# Side-chain swaps in a minibinder against ribosomal protein bS16

The target was small ribosomal subunit protein bS16 from Planctomycetota.

Target sequence: MVRIRLKRMGRRHRPFYRINAIDKRQQRDGRVLENLGWYDPIARDESKQVSLKVDRIKHWLSVGAQPSDTVADLLAKHDVIDPEKRAAQRRARVAGKIEKQEAERRAAEEKARADAEAQAKAAAEAAASAGGDAAAEEPGGDG

Starting binder sequence: GVEEVLRILREEGRRYGVDALDAEIVFEIAAAKYPVKEAVRRSLEYAEWEARRNPAWRIILRIVERIYRRLAAQ

Predicted structure:
């Protein structure tokens, strides 16, 4: 499976990326199939921010290559793919992740509350037994 | 305001070479329902959740923390 991703090449606080078609089955980043351009996110001039080999990118897309989220947004910004469809897709995915995060938070809070209540109940019962009950039904084993 | 938070996210994301667009979307969704300070707090909670499994979000988390602390100091 072919992916199109950014490979970070810059220093700390000075990022720079190559845009590569890669073979996903070669996940160790040792198999770059083709360099498709570069992306400099902090370039001052927008015309110097990115270089795209558009014909080569369109070829890889036509054979089923899947761009990463960052590459897809870059391609949409430059009208290589439909920008409206890409934006809607990304917003829907983020909304779904928010719902997942909120569900996980609610479940964790409910579990923590249930655990705290169980702990408090067990402690109260132990204290009541230790402090309040003489053994009213002691065995008559003294004999 | 809302627009200032988005501007900071874009600028800091660009500066550190991380994609801040998802963080902008999280904030926009929250800001549609809540005041800006609360929307940033919810964005911070989301960033903490994402950063547990996505290292790129650790940088985003720092950015959102800075924004939240700035608002909390007001």
């Amino acid at each position: 499976m072919v992916r199109i991703r950014l490979k970070r090449m810059g220093r700390r606080h000075r990022p720079f990326y190559r845009i590569n078609a890669i073979d996903k089955r070669q996940q160790r980043d040792g198999r770059v199939l083709e360099n498709l351009g570069w992306y400099d996110p902090i370039a001052r001039d927008e015309s110097k921010q990115v270089s795209l080999k558009v014909d080569r990118i369109k070829h890889w897309l036509s054979v089923g290559a899947q761009p990463s989220d960052t590459v897809a947004d870059l391609l949409a910004k430059h009208d290589v793919i439909d920008p409206e469809k890409r934006a809607a897709q990304r917003r829907a995915r983020v909304a779904g992740k928010i719902e997942k995060q909120e569900a996980e938070r609610r479940a964790a809070e409910e579990k923590a509350r249930a655990d705290a209540e169980a702990q408090a109940k067990a402690a109260a019962e132990a204290a009541a037994s230790a402090g309040g009950d003489a053994a009213a039904e002691e065995p008559g084993g003294d004999g | 305001g809302v627009e200032e938070v988005l501007r900071i996210l874009r600028e800091e994301g660009r500066r550190y070479g991380v994609d801040a667009l998802d963080a902008e979307i999280v904030f926009e969704i929250a800001a549609a329902k809540y005041p800006v300070k609360e929307a940033v707090r919810r964005s911070l909670e989301y960033a903490e959740w994402e950063a547990r499994r996505n290292p790129a979000w650790r940088i985003i988390l720092r950015i959102v923390e800075r924004i939240y602390r700035r608002l909390a100091a007001q």

All structures and outcomes below are computed predictions, and none was measured in a laboratory.

Step 1. With L21→E, V26→P and I29→L in the binder, predicted binding was reduced. E21 formed a salt bridge with target R90 but sat near the acidic D73. P26 lay against target V94 instead of I98, while L29 kept the contacts with target A95 and I98. Charge repulsion or a proline strain in the binder's second helix may have been responsible. The starting design remained the current lead.

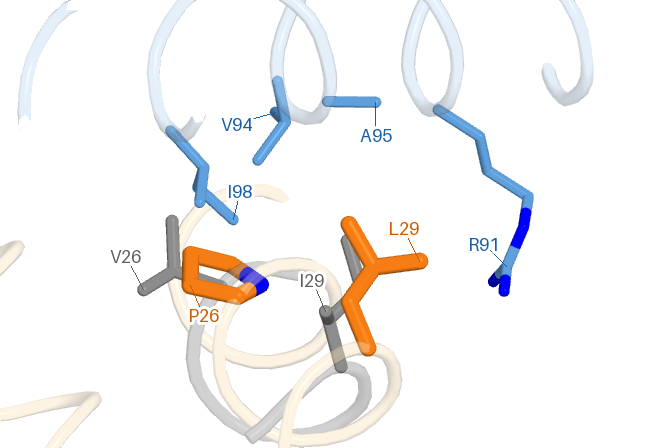
Binder swaps I29→L and V26→P beside target R91, V94, A95 and I98, with old side chains in gray, new ones in orange and target residues in blue. Each close-up shows one of several predicted models, with close polar atoms joined by dashes; some don't hold up in repeat predictions, and the text doesn't count them.

Step 2. The binder carrying R15→V, Y46→L and E50→Y was predicted to bind much more weakly and was dropped. In its third helix, L46 lost the tyrosine's contact with target K97, and Y50 rested against that lysine without the former salt bridge. V15, in the first helix, only grazed target P15. Salt bridges gained elsewhere evidently did not compensate, and no single swap could be blamed.

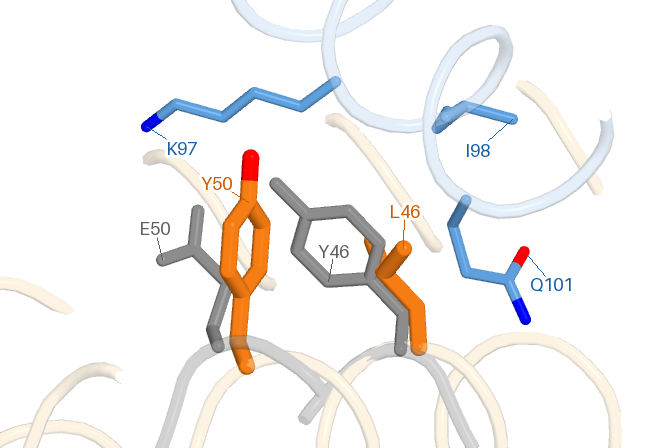
Binder swaps Y46→L and E50→Y with target K97, I98 and Q101.

Step 3. Y16→E, E45→R and E50→R left predicted binding essentially unchanged, so the current lead stood. Binder position 16 stayed clear of the target. The charge reversals removed salt bridges to target R105 and K97, although R45 gained a backbone hydrogen bond with target Q101 and R50 still lay along K97. Neither bridge therefore appeared essential.

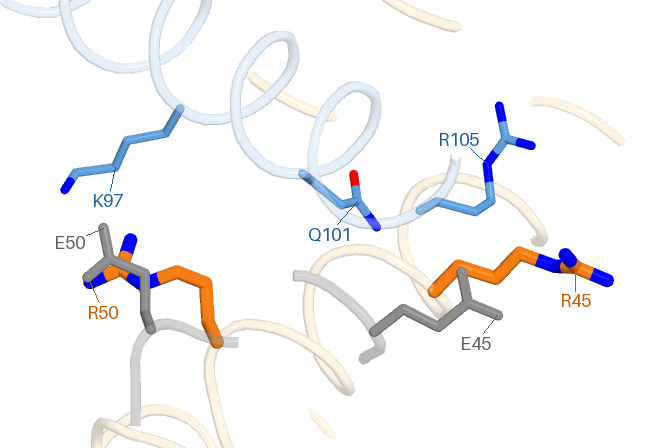
Binder swaps E45→R and E50→R with target K97, Q101 and R105.

Step 4. After I29→L, R42→M and Y46→Q, predicted binding was about the same, and the swaps were not kept. Binder L29 still met target A95 and I98, and M42 gave up only a marginal contact with target E102. Q46 retained target I98 and Q101 but lost K97, while binder R53 gained a salt bridge to target E104. Leucine at 29 and a nonaromatic residue at 46 seemed tolerable in this combination.

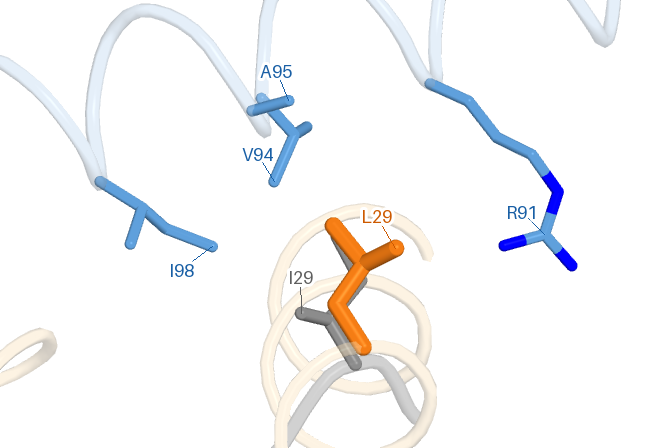
Binder swap I29→L with target R91, V94, A95 and I98.

Step 5. W49→R alone was predicted to weaken binding and was set aside. The tryptophan, in the binder's third helix, had covered target K100, Q101 and E104 and hydrogen-bonded to E104. Arginine made a salt bridge with E104 and kept only Q101 besides. In this background, the broad ring was probably worth more than the charge pair.

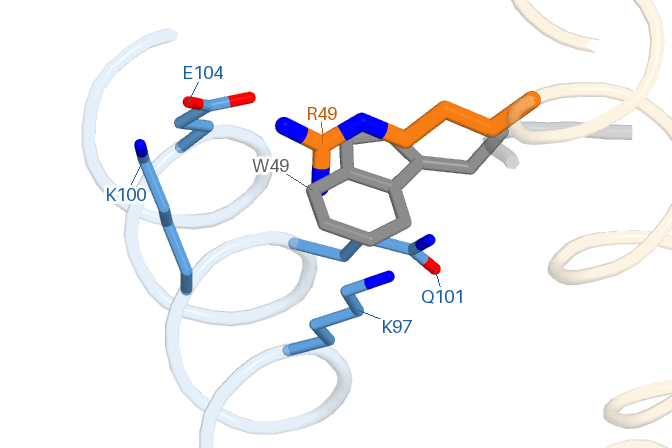
Binder swap W49→R with target K97, K100, Q101 and E104.

Step 6. Combining L21→V, D22→E and E45→H gave a binder predicted to bind more weakly, leaving the current lead in place. V21 still touched target R90, but the longer E22 moved its salt bridge from R90 to target K97. H45 lost the bridge to target R105, and binder V26 shifted from target I98 to V94. Since the R105 bridge had seemed dispensable in step 3, the changes near R90 were the likelier cause.

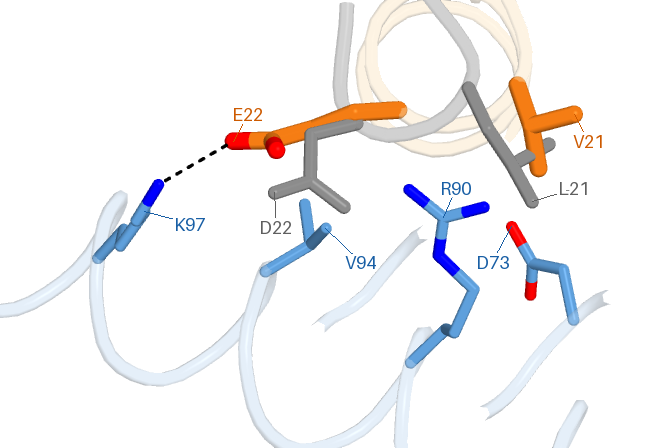
Binder swaps D22→E and L21→V with target D73, R90, V94 and K97.

Step 7. With I25→T, A30→F and W49→R, predicted binding was improved, and this design became the current lead. In the binder's second helix, T25 added a hydrogen bond to target R90 while staying against R91 and V94. F30 reached target I98, which alanine had not. R49 kept target Q101 but approached the positive R105, and binder D19 and D22 lost their salt bridges to R90. Because W49→R alone had been unfavorable, the gain probably came from T25, F30 or both.

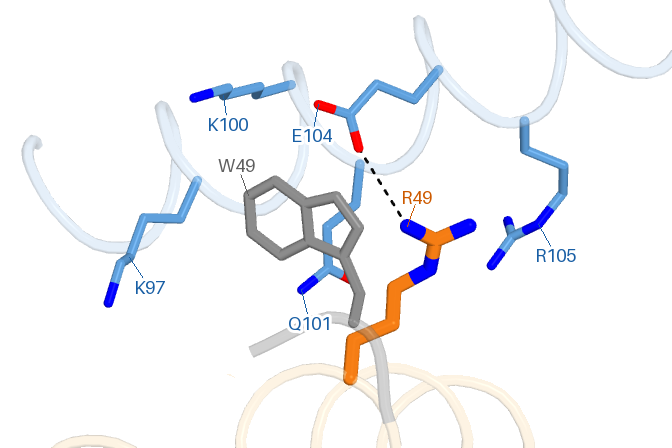
Binder swap W49→R with target K97, K100, Q101, E104 and R105.

Step 8. R49→K made no appreciable difference to predicted binding and was not adopted. The binder's lysine lay against target Q101 as arginine had, and was no longer close to target R105. That charge repulsion had apparently cost little.

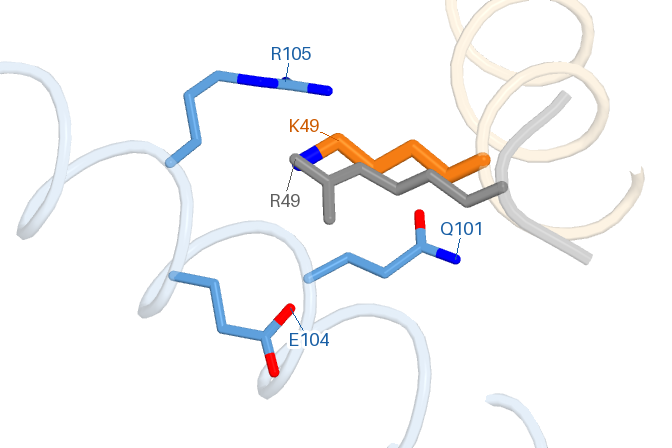
Binder swap R49→K with target Q101, E104 and R105.

Step 9. For R49→Q, predicted binding was unchanged, and the current lead kept its arginine. The neutral glutamine also maintained the contact with target Q101, suggesting that binder position 49 did not need a positive charge.

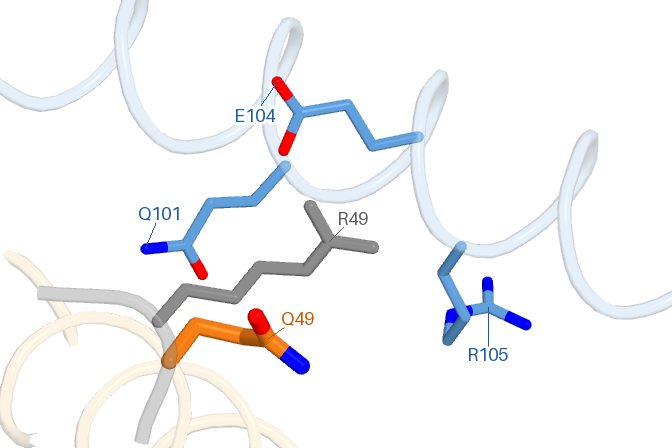
Binder swap R49→Q with target Q101, E104 and R105.

Step 10. D19→N was predicted to strengthen binding and was carried forward. The aspartate, in the loop before the binder's second helix, had sat near the similarly charged target D73. Asparagine hydrogen-bonded to both target T70 and D73. An amide is about the size of a carboxylate but is neutral and can donate hydrogen bonds, so the swap plausibly turned repulsion into attraction.

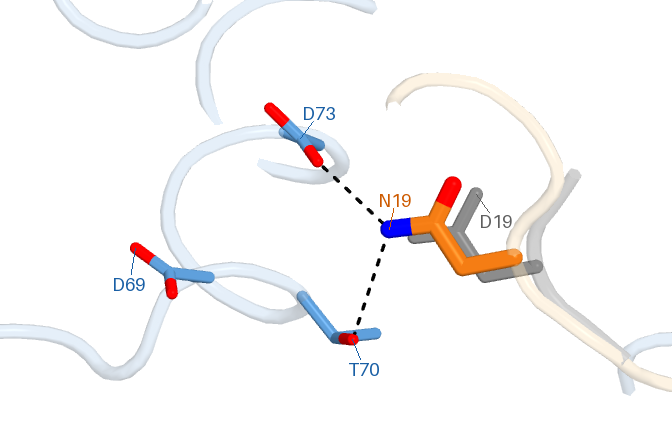
Binder swap D19→N with target D69, T70 and D73.

Step 11. The V26→Y variant was predicted to bind more tightly and became the current lead. In the previous lead, this second-helix valine had reached only target V94, whereas tyrosine spanned V94 and I98, a turn apart on the target helix. Fuller coverage of this hydrophobic patch likely helped. Meanwhile, binder R49 traded a salt bridge with target E104 for a hydrogen bond to Q101, and binder Y46 lost contact with target K97.

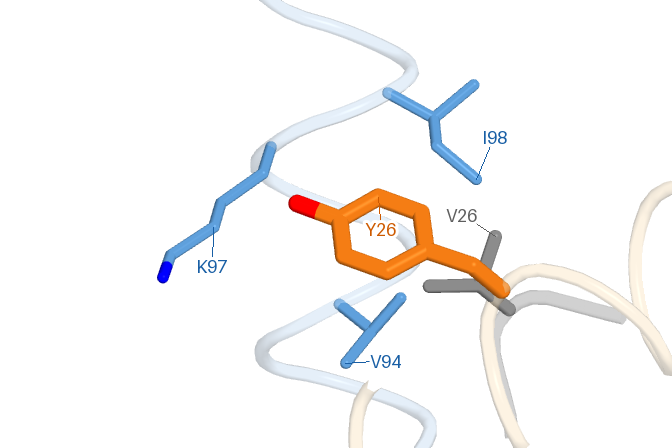
Binder swap V26→Y with target V94, K97 and I98.

Step 12. R15→F, Y46→H and E50→D together sharply reduced predicted binding and were discarded. Binder F15 only brushed target P41 and I42, much as arginine had brushed I42. H46 kept target I98 and Q101 and added a hydrogen bond to Q101, and D50 preserved the K97 salt bridge. Elsewhere, binder D22 and I29 lost contact with target R90 and R91, respectively, and R49 lost its hydrogen bond. The contacts did not readily explain so large a drop. As in step 2, binder R15 had been replaced, but its role was not isolated.

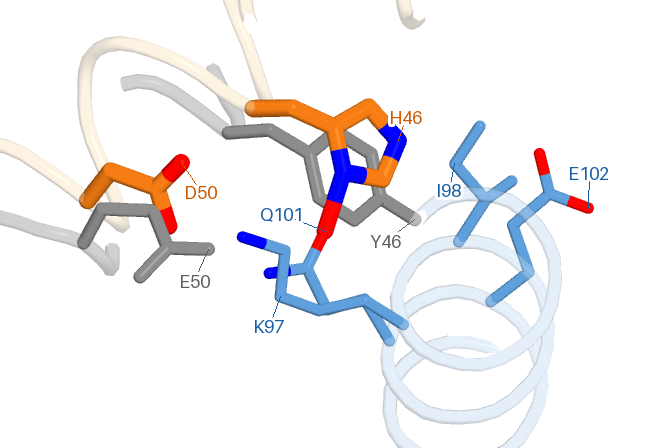
Binder swaps Y46→H and E50→D with target K97, I98, Q101 and E102.

Step 13. With I29→V, the binder was predicted to bind more weakly, so isoleucine stayed. From the second helix, I29 had contacted target R91, V94, A95 and I98, while valine, one carbon smaller, reached only I98. Given the tolerance of leucine in step 4, this site appeared to need the larger aliphatic volume.

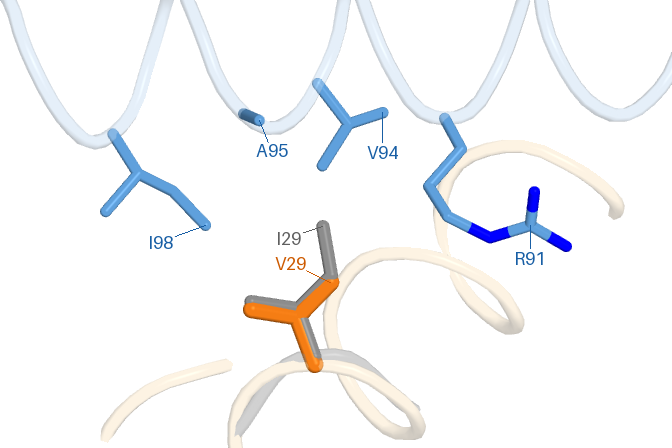
Binder swap I29→V with target R91, V94, A95 and I98.

Step 14. Y26→Q, R42→Y and R49→K left predicted binding level with the current lead, which was retained. Binder Q26 only skimmed target V94 and I98. However, Y42 gained a backbone hydrogen bond with target Q101, K49 exchanged a Q101 hydrogen bond for a salt bridge to target E104, and binder Y46 picked up target V94 and K97. These gains may have offset the loss of the ring at 26.

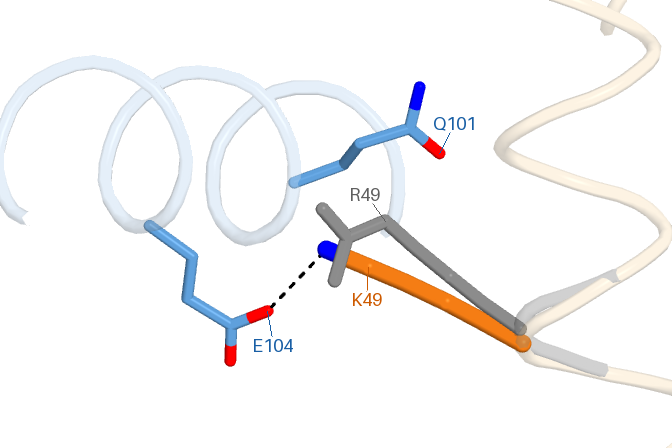
Binder swap R49→K with target Q101 and E104.

Step 15. T25→I, which restored the starting residue, was predicted to weaken binding greatly and was rejected. Binder T25 had hydrogen-bonded to target R90 and nestled against R91 and V94. With isoleucine, the complex could not be modelled reliably, so its contacts were unknown. Isoleucine is bulkier and lacks the hydroxyl, and either difference could have mattered. It had fitted the starting design, so the dependence on threonine may have grown with the other swaps.

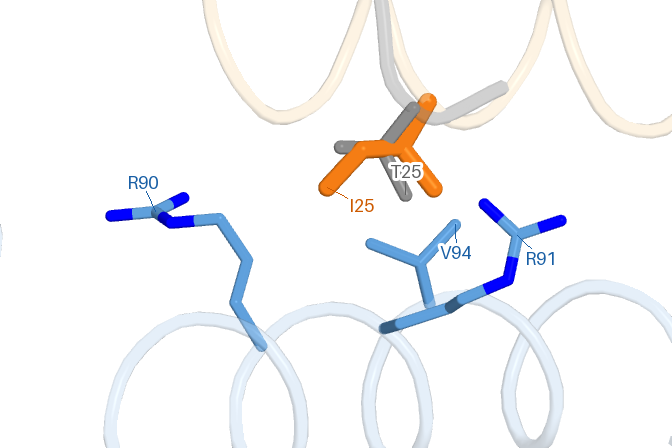
Binder swap T25→I with target R90, R91 and V94.

Step 16. Under R14→I, L21→I and R49→Q, predicted binding was greatly reduced, and the current lead stood. R14, in the binder's first helix, had hydrogen-bonded to the backbone of A43 in a target loop, whereas I14 merely grazed P41 and I42. I21 kept the contacts with target D73 and R90, and Q49 lost the hydrogen bond and most contact with target Q101. Glutamine at 49 had been harmless in step 9, which pointed tentatively to the other swaps.

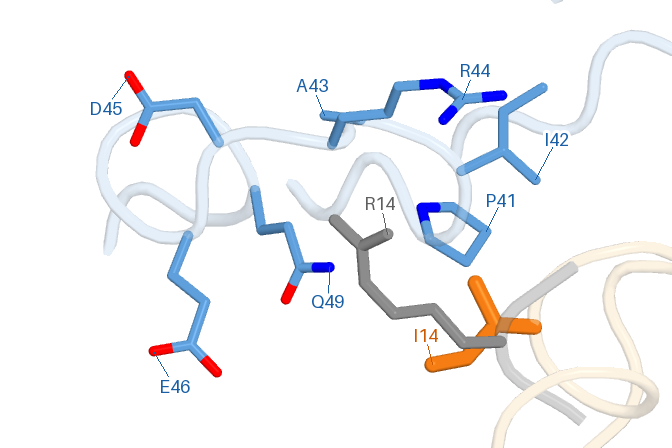
Binder swap R14→I with the target loop from P41 to E46, and Q49.

Step 17. R14→L by itself was predicted to weaken binding and was not kept. Like isoleucine, the binder's leucine made only glancing contact with target P41 and I42, and its side chain could not hydrogen-bond to the A43 backbone. This supported a role for arginine's long reach and polar tip. The drop was smaller than in step 16, where the accompanying swaps or isoleucine's shape may have added to it.

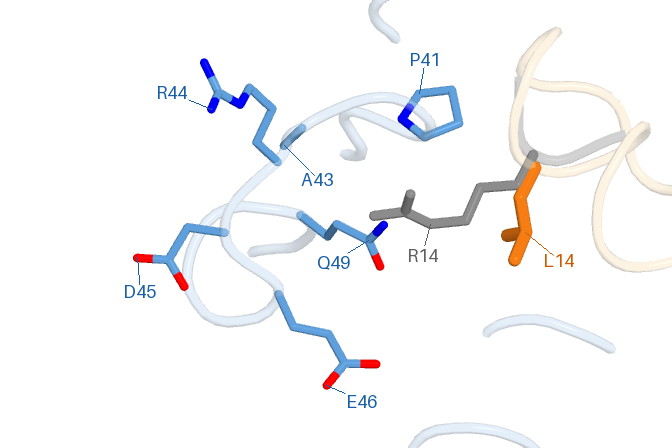
Binder swap R14→L with target P41, A43, R44, D45, E46 and Q49.

Step 18. Y46→V left predicted binding about where it was, and tyrosine was retained. Binder Y46 had rested against target I98 and Q101, while valine only lightly met Q101. These third-helix contacts thus seemed to contribute little, making position 46 a less likely source of the drops in steps 2 and 12.

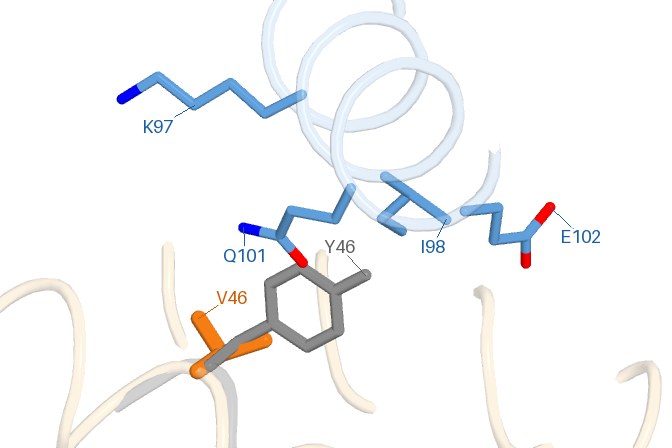
Binder swap Y46→V with target K97, I98, Q101 and E102.

The best design overall was the lead from step 11, carrying D19→N, I25→T, V26→Y, A30→F and W49→R. It was predicted to bind much more tightly than the starting design, and its interface was modelled with confidence.

Final binder sequence: GVEEVLRILREEGRRYGVNALDAETYFEIFAAKYPVKEAVRRSLEYAEREARRNPAWRIILRIVERIYRRLAAQ

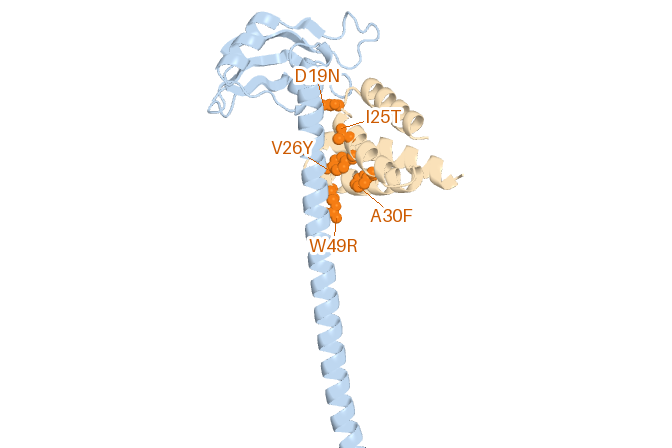
The final complex, with the target in pale blue, the binder in pale orange and side chains that differ from the start as orange spheres.

The predictions favored a binder whose second helix covered the target's helical face from R90 to I98. This called for a small hydrogen-bonding threonine at binder position 25 beside target R90, and an isoleucine-sized aliphatic residue at 29 against target V94, A95 and I98. Tyrosine at 26 extended the hydrophobic cover, as did F30, although F30 was never tested alone. At the edges, the predictions favored a neutral amide at binder position 19 for target T70 and D73, and arginine at 14 for the backbone of target A43.

The binder's third helix was more permissive: position 46 accepted valine, and 49 accepted arginine, lysine or glutamine, although tryptophan was preferred to arginine in the starting background. The predictions argued against an acid at 19, isoleucine at 25 in the final design, valine at 29 and aliphatic residues at 14. Proline at 26 and replacements of binder R15 or L21 also warranted caution, but appeared only in combinations.